# A helical minibinder against a bacterial RES domain-containing protein

The starting design was a 64-residue minibinder with a serine-rich N-terminal loop leading into a helical body. Its target was a bacterial RES domain-containing protein, and the modelling gave no dependable picture of how it sat there. All structures and binding effects described here were computed rather than measured, and may be mistaken.

Target sequence: MKIHTTNYQNTFIEVAEDCPVSVSQIPPAKKIETAAEIQYNLIKNNPYLFTSDEIIFETFALKNNLTDAEKPDERNKFFSKGQPCLRSSALSKRYGFGIHHDQNSKIALVPVESDDYKELCEDASVKKVKAMRSKKII

Starting design: NSSSSSRWRYAMRAVELAEELLEKDPSLSEEEKFEILEEVAKKLANMTLEELKEFIEKLKEAIQ

Predicted complex (target, then binder):
């Protein structure tokens, strides 16, 4: 059975080409917590502590009210199928956060207006990919 | 662009050094180490470049 990953190494996810903001925005609080809201709260205060897989699975676990006892088996089932990576996250598609993956696949949010964003974009040693567009190409 | 001036590189290095220091402490459980790392990461998220440089030097001294 193939186990999938969403992790990148030494890669910077740039905001989507059609990202509507030039200054990062905190995802709005919703009555039912969105994936972007959960991911923002997990990553923003924990730079370079978690991988993409850990964040994406924890988001799934929170939304499905998994207990700690359920998590190991549920994680194996979750990654037995391909999962969308953070190029699909509203953080990078709409809210103006780049997402940097270090050499150990640990991630940090990088506001589009920040000096770090510019420096990561200009650093030839870091691979760049753009977040997925929100709108179809006609 | 100089890698020595990149704030993000210092933030990455500080987490790495904090992990190294905590691994040397036999009195801490894995849960305690992780809780401390979470607090460290939270502080690093809000540090300036100069604060990060100072913090890294203190971590290096503690590891020696």
């Amino acid at each position: 059975m193939k186990i999938h990953t969403t992790n990148y190494q030494n890669t910077f996810i740039e905001v989507a080409e059609d990202c509507p903001v030039s200054v990062s925005q905190i995802p709005p609080a919703k009555k039912i917590e969105t994936a972007a809201e959960i991911q923002y709260n997990l990553i923003k205060n924990n730079p370079y502590l978690f991988t993409s897989d850990e964040i994406i699975f924890e988001t799934f676990a929170l939304k499905n009210n998994l207990t700690d006892a359920e998590k190991p088996d549920e994680r194996n089932k979750f990654f037995s199928k391909g999962q969308p990576c953070l190029r699909s996250s509203a953080l990078s598609k709409r809210y103006g956060f780049g997402i940097h993956h270090d050499q150990n696949s640990k991630i940090a949010l990088v506001p589009v207006e920040s000096d770090d964003y510019k420096e990561l974009c200009e650093d030839a040693s870091v691979k760049k990919v753009k977040a997925m567009r929100s709108k179809k190409i006609i | 662009n100089s890698s020595s001036s990149s704030r993000w590189r210092y933030a990455m290095r500080a987490v790495e050094l904090a992990e190294e220091l905590l691994e040397k402490d036999p009195s801490l459980s894995e849960e305690e180490k992780f809780e401390i790392l979470e607090e460290v990461a939270k502080k690093l998220a809000n540090m300036t470049l100069e604060e990060l440089k100072e913090f890294i030097e203190k971590l290096k001294e503690a590891i020696q």

Each design was compared with the reference, meaning the best design up to that point. The starting design was the first reference, and its uncertain placement meant that none of its residues could be assigned partners on the target.

## The binder's loops and first two helices

N1S shortened the asparagine at the tip of the binder's N-terminal loop to serine. Predicted affinity held about level, and the change was not kept. Ser1 made no lasting contact with the target, so exchanging one small polar group for another probably mattered little.

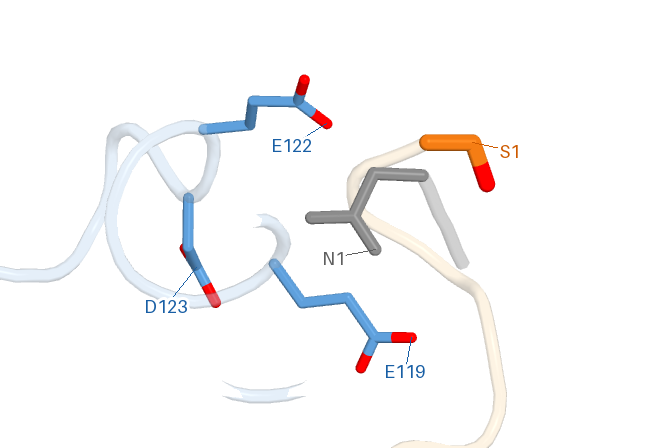
The N1S change, with the old side chain in gray, the new one in orange, and target residues Glu119, Glu122 and Asp123 in blue. Dashes in these pictures mark polar contacts in a single prediction; the text goes by what most predictions agree on, which may be fewer bonds.

R7S+A45R removed an arginine from the binder's first helix and put one in place of an alanine in the second. Predicted affinity fell, and the binder's placement stayed uncertain. Net charge was unchanged, which suggested that the location of charge or bulk mattered, but the loss could not be assigned to either change alone.

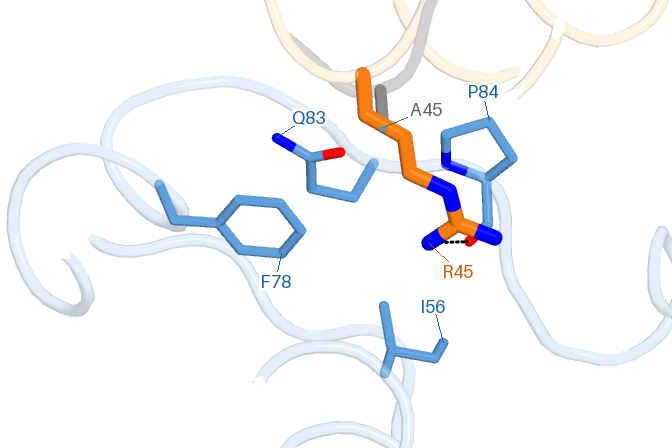
The A45R change, with the old binder laid onto the new pose beside target Ile56, Phe78, Gln83 and Pro84.

M12F exchanged a flexible methionine in the first helix for a rigid aromatic ring. This lowered predicted affinity and produced no reliable binding mode. Phenylalanine may have been too bulky for the position, though there were no trustworthy contacts to confirm it.

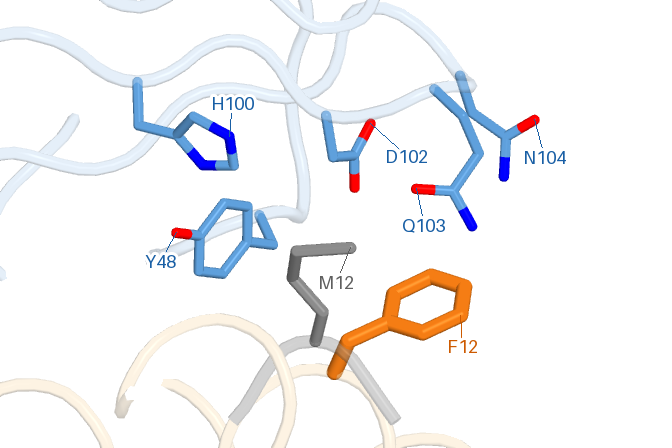
The M12F change, with target Tyr48, His100, Asp102, Gln103 and Asn104.

R7D reversed the charge of binder Arg7, near the start of the first helix. Predicted affinity dropped, with the pose still unresolved. Both designs that removed this arginine had lost ground, consistent with a preference for positive charge there.

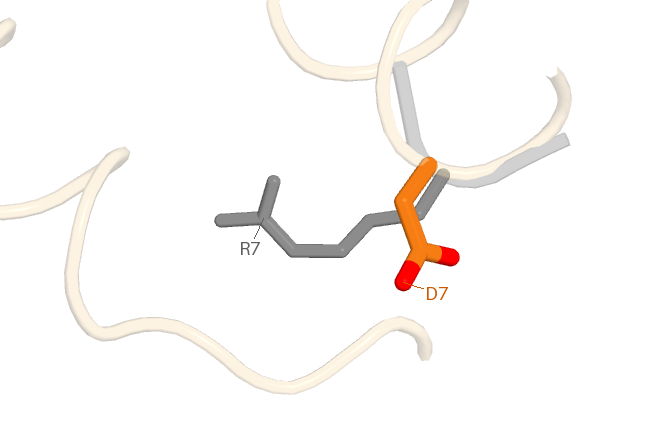
The R7D change, with the old binder laid onto the new pose and no target residue close enough to draw.

T48S took a methyl group off the threonine in the loop after the binder's second helix. Predicted affinity was essentially unchanged, so threonine stayed. Ser48 had no consistent partner on the target, which fitted the lack of effect from such a conservative change.

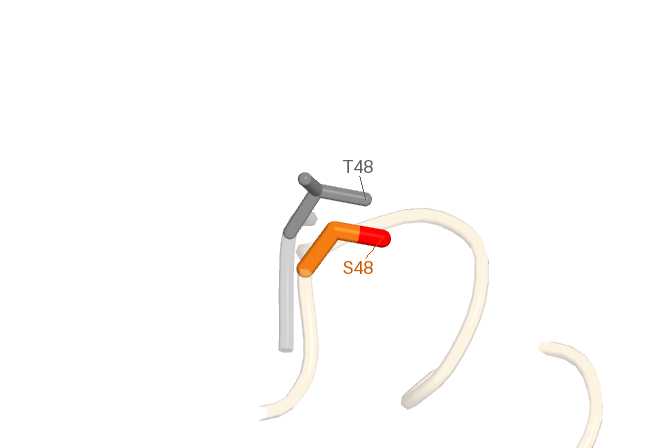
The T48S change, with no target residue near enough to show.

N1H placed an imidazole ring at the binder's first position. It made no appreciable difference to predicted affinity and was not carried forward. Like serine before it, histidine formed no persistent contact with the target.

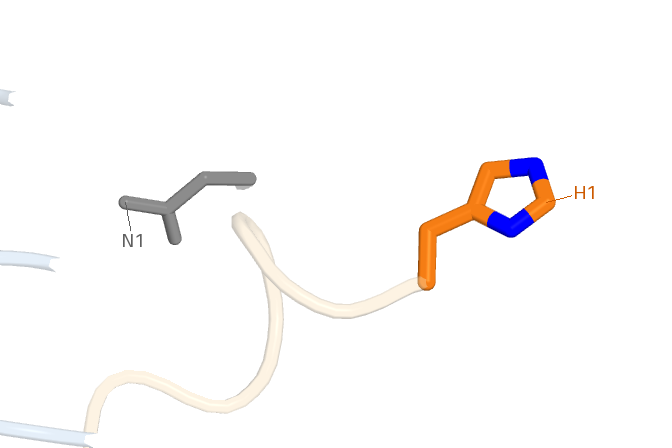
The N1H change, with the old binder overlaid on the new pose and no target residue within drawing range.

A11W replaced a methyl group in the first helix with tryptophan's large indole. The result was a fall in predicted affinity. The design could not be placed reliably, so crowding by the ring was only a possible explanation.

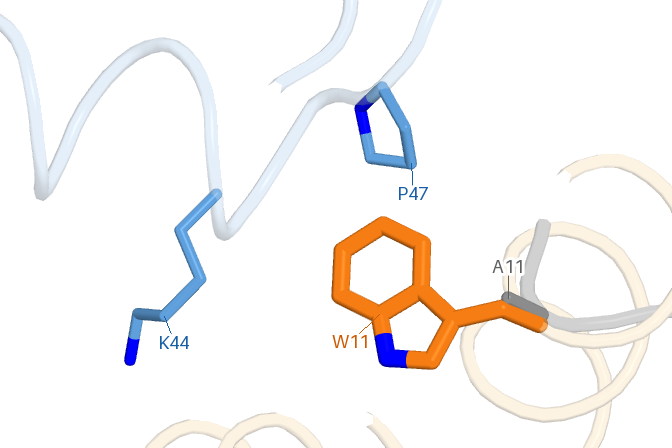
The A11W change, with the old binder laid onto the new pose near target Lys44 and Pro47.

N1R gave the tip of the N-terminal loop a long, positively charged side chain. Predicted affinity stayed about where it was, and the pose remained in doubt. With serine, histidine and arginine all performing like asparagine, binder position 1 appeared indifferent to side-chain chemistry.

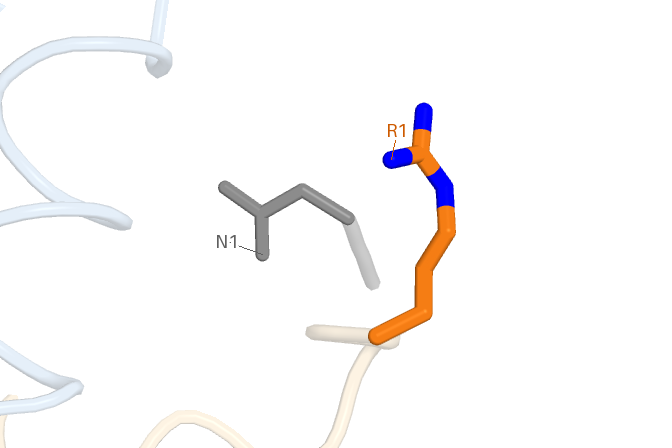
The N1R change, with the old binder superimposed on the new pose and no target residue close enough to show.

R9M replaced another arginine in the first helix with a long but uncharged side chain. Predicted affinity declined. The loss of positive charge was a plausible cause, although this design offered no dependable contacts against which to check the idea.

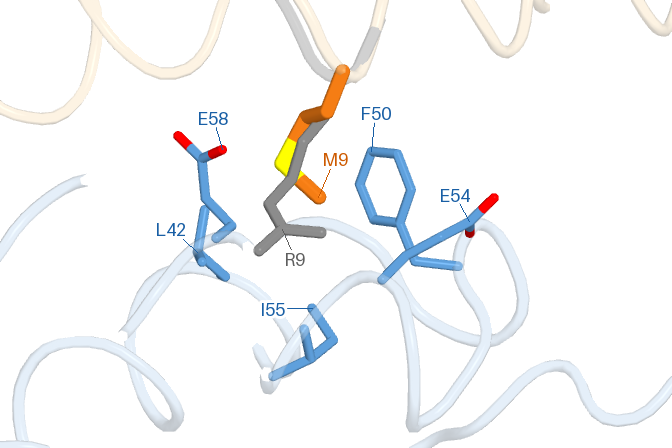
The R9M change, with the old binder laid onto the new pose beside target Leu42, Phe50, Glu54, Ile55 and Glu58.

A41E put a carboxylate in place of a small nonpolar side chain in the second helix. Predicted affinity went down, and the starting design remained the reference. No clear pose emerged, but if this face of the helix lay against the target, glutamate would have needed more room and been costly to remove from water.

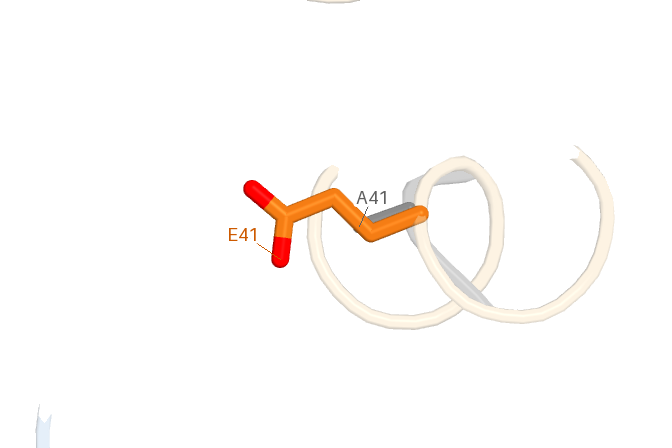
The A41E change, with the old binder overlaid on the new pose and no target residue near enough to draw.

## The start of the first helix

S6G removed the side chain from the last loop residue before the binder's first helix, a serine with no assignable contacts. Predicted affinity rose, and this design became the reference. The binder now had a credible pose, in which the backbone of Gly6 formed a hydrogen bond to target Glu119. Glycine can adopt backbone angles that are unfavorable for other residues, and it probably let the loop approach that carboxylate more easily.

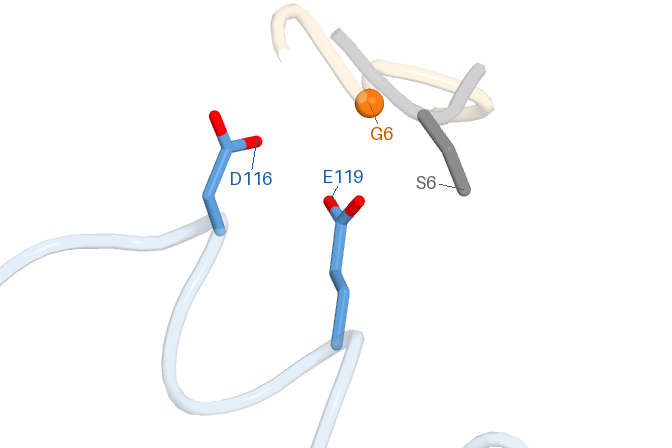
The S6G change, with target Asp116 and Glu119.

W8Y, made with Gly6 in place, exchanged an indole for a smaller phenol ring. In the reference, binder Trp8 rested against target His100, Asp116 and Leu120, and its backbone hydrogen-bonded to Asp116. Predicted affinity fell sharply, and the binder no longer had a well-defined position. An aromatic ring alone was apparently insufficient, perhaps because tyrosine could not cover the surface spanned by tryptophan's fused rings.

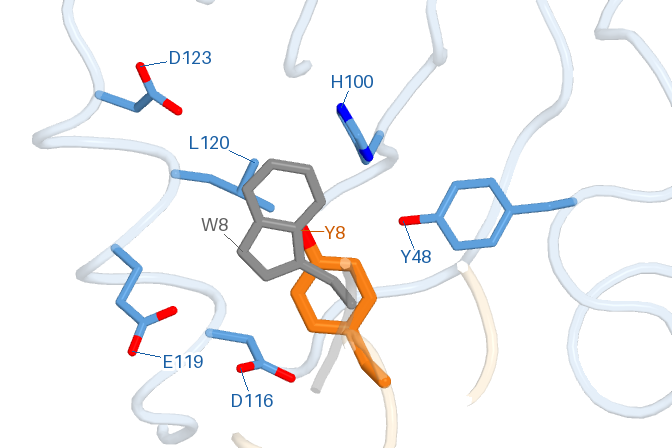
The W8Y change, with target Tyr48, His100, Asp116, Glu119, Leu120 and Asp123.

W8D put a short acidic side chain in place of the same tryptophan, where it met target His100, Asp116 and Leu120. Again the drop in predicted affinity was large, and the pose became unreliable. Aspartate probably gave up most of the packing while bringing negative charge close to the target's acidic residues. Since neutral tyrosine had also fared badly, loss of the indole was the simplest shared explanation.

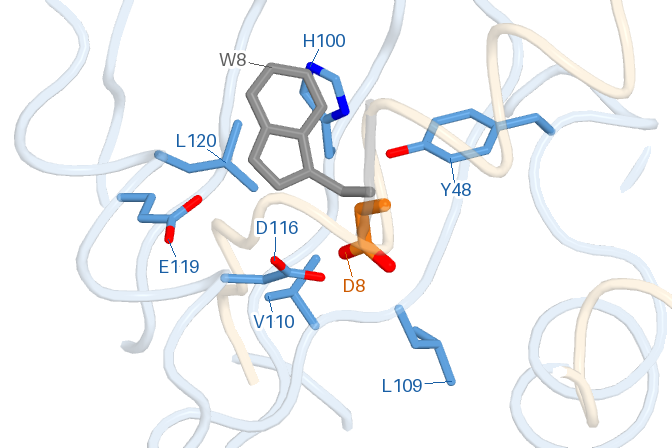
The W8D variant laid onto the earlier design's pose, among target residues including Tyr48, His100, Asp116, Glu119 and Leu120.

## The helix faces at target Pro47 and Tyr48

A45Q lengthened a side chain in the binder's second helix, where Ala45 had lain against target Pro47. Predicted affinity fell, and the design could not be docked with any certainty. A methyl group suits close contact with a proline ring, and the longer, polar glutamine may have held the helix away. The earlier loss with R7S+A45R fitted this reading without independently establishing it.

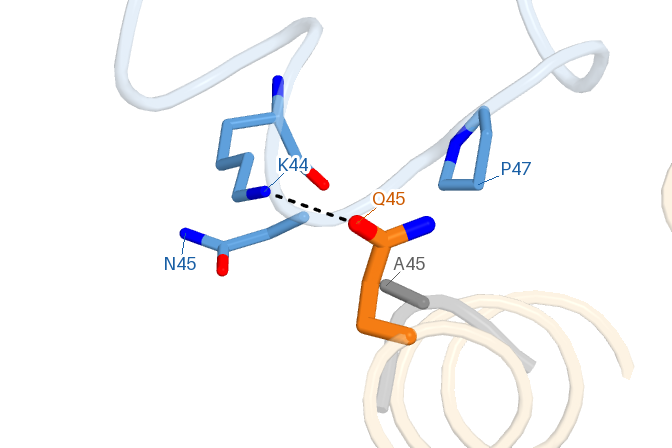
The A45Q change, with target Lys44, Asn45 and Pro47.

M12P introduced proline into the first helix, at a methionine that had touched target Tyr48 and Asp102. Predicted affinity increased, and Pro12 joined Gly6 in the reference. Proline kept both partners, while the contacts around it shifted. Binder Trp8 gained a hydrogen bond to target Glu119 and packing against Asp123 and Val126, whereas binder Arg7 lost its backbone hydrogen bond to target Asp116.

Proline often disrupts a helix, though it is more easily accommodated toward the N-terminal end. Here its compact ring or its constraint on the backbone may have reseated the first turn and improved the tryptophan's fit. A benefit from compactness would also agree with the loss on M12F.

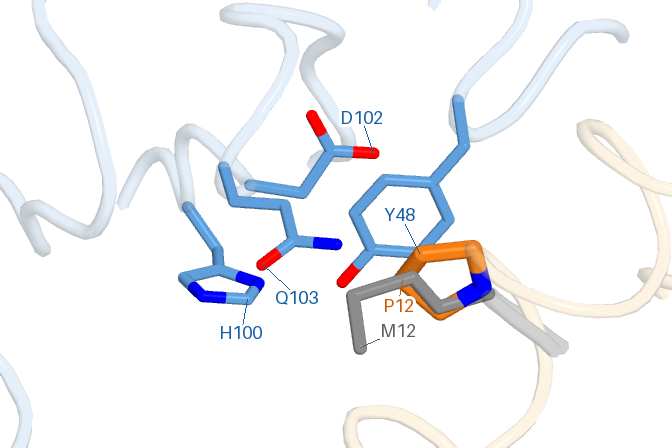
The M12P change, with target Tyr48, His100, Asp102 and Gln103.

A11K placed a long, positively charged side chain next to the new proline, where binder Ala11 had contacted target Tyr48. Predicted affinity fell steeply, leaving no trustworthy pose. The lysine's charge may have been difficult to accommodate against the target, particularly with target Lys106 nearby, but no contacts were available to settle the cause.

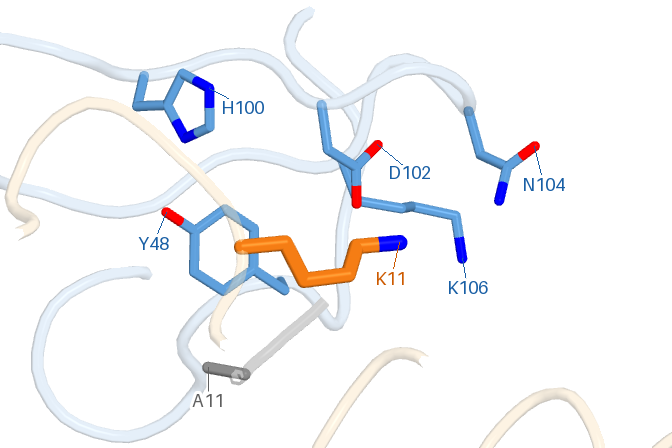
The A11K variant laid onto the earlier design's pose, with target Tyr48, His100, Asp102, Asn104 and Lys106.

## The target's acidic patch and the region from Asn45 to Phe50

S5Y added an aromatic ring to the binder's N-terminal loop, where Ser5 had only grazed target Asp115, Asp116 and Glu119. Predicted affinity decreased, so serine was retained. Tyr5 did lie against target Glu119, and the contacts alone did not explain the loss. One possibility was that the ring screened an acidic surface from water while offering little in return.

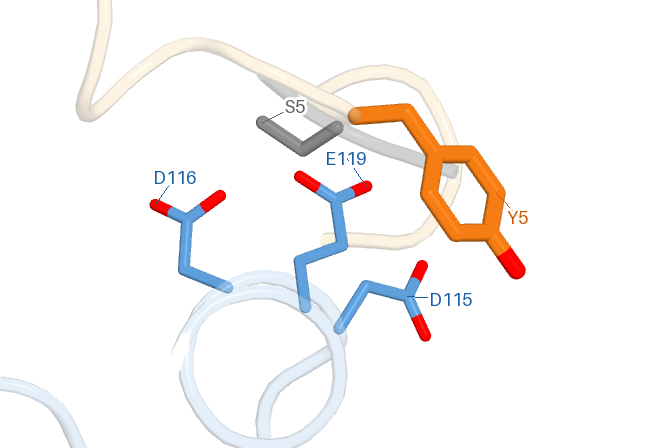
The S5Y change, with target Asp115, Asp116 and Glu119.

A11Q+E38Q put a glutamine in each of the first two helices. Binder Ala11 had sat against target Tyr48, while binder Glu38 had made only glancing contact with target Asn45, Asn46, Leu49 and Phe50. Predicted affinity rose substantially, and both changes entered the reference.

Gln11 kept the contact with target Tyr48, and Gln38 both packed against and hydrogen-bonded to target Asn46. Elsewhere, binder Arg7 gained a salt bridge to target Asp116, and binder Ala41 and Lys42 settled against target Pro47 and Asn45, respectively. In exchange, binder Trp8 lost its packing with target Asp116 and its hydrogen bond to Glu119, and the salt bridge between binder Glu19 and target Lys106 disappeared.

A neutral amide can donate as well as accept hydrogen bonds and is easier to bury than a carboxylate, so Gln38 may have drawn the second helix closer. Gln11, slimmer than tryptophan and lacking lysine's charge, was at least compatible with this arrangement. Neither change was tested alone, so the gain belonged to the pair.

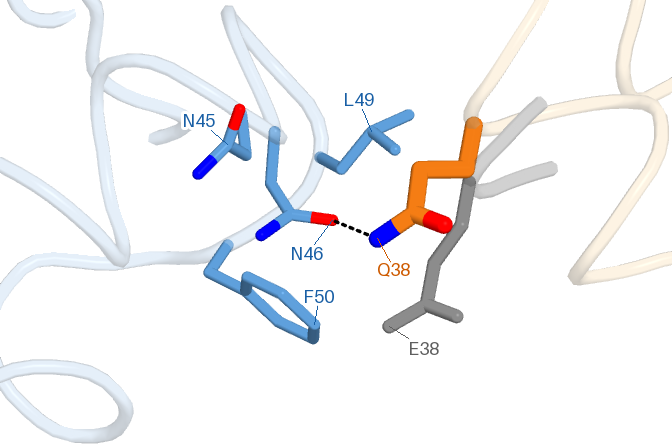
The E38Q change, with target Asn45, Asn46, Leu49 and Phe50.

S4G removed the side chain of a binder loop serine that had hydrogen-bonded to target Glu119. Predicted affinity hardly moved, and the reference kept Ser4. Gly4 had no stable contact with the target, suggesting that the bond had contributed little, as is common for exposed hydrogen bonds in flexible segments.

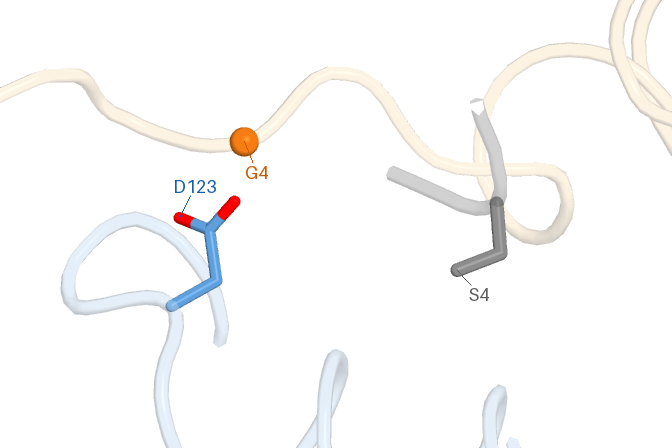
The S4G change, with the old binder laid onto the new pose near target Asp123.

## The interface as a whole

The best design overall carried S6G+A11Q+M12P+E38Q. Its predicted affinity was far above that of the starting design, and its interface was modelled with confidence.

Final design: NSSSSGRWRYQPRAVELAEELLEKDPSLSEEEKFEILQEVAKKLANMTLEELKEFIEKLKEAIQ

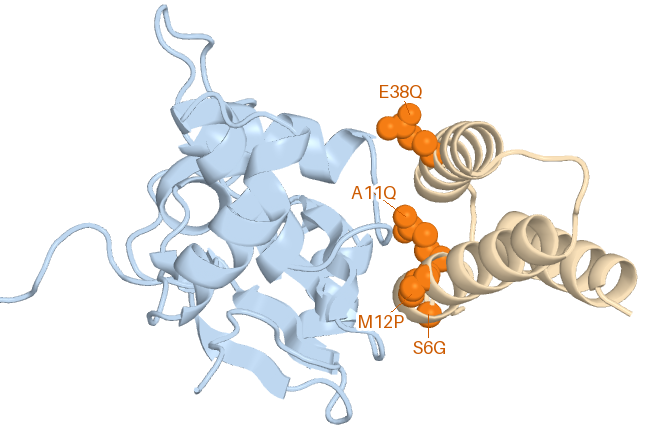
The whole final complex, with the target in pale blue, the binder in pale orange and the side chains that differ from the start as orange spheres.

The predictions favored a binder that engaged both the target's acidic surface, from Asp116 to Asp123, and its stretch from Asn45 to Phe50. The clearest requirement was tryptophan at binder position 8, which in the final model lay against target His100, Leu120, Asp123 and Val126. On either side, binder Arg7 and Arg9 formed salt bridges with target Asp116 and Asp123, respectively, offering a likely reason why removing them had been costly. Binder Ser4, Ser5 and Gly6 hydrogen-bonded to target Glu119, the last two through the backbone. Glycine was preferred at position 6 and serine over tyrosine at position 5, while position 4 accepted serine or glycine.

Farther along the first helix, binder Gln11, Pro12 and Val15 gathered around target Tyr48. Pro12 also met target Asp102, and binder Glu16 hydrogen-bonded to target Asn104. The second helix supplied nonpolar contacts, with Phe34 against target Phe50, Leu37 against target Leu49, and Ala41 against target Pro47 and Leu49. Beside these, binder Gln38 and Lys42 met target Asn46 and Asn45. Binder positions 15, 16, 34, 37 and 42 were never varied, so their roles rested on the modelled structure alone.

Taken together, the predictions favored tryptophan at binder position 8 between two arginines, glycine just before the first helix, proline at 12, glutamines paired at 11 and 38, and alanines at 41 and 45. They were indifferent to the changes tried at positions 1 and 48. They disfavored replacing the tryptophan or either flanking arginine, adding aromatic bulk at 5, 11 or 12, placing lysine at 11, and putting longer polar or charged side chains at 41 or 45.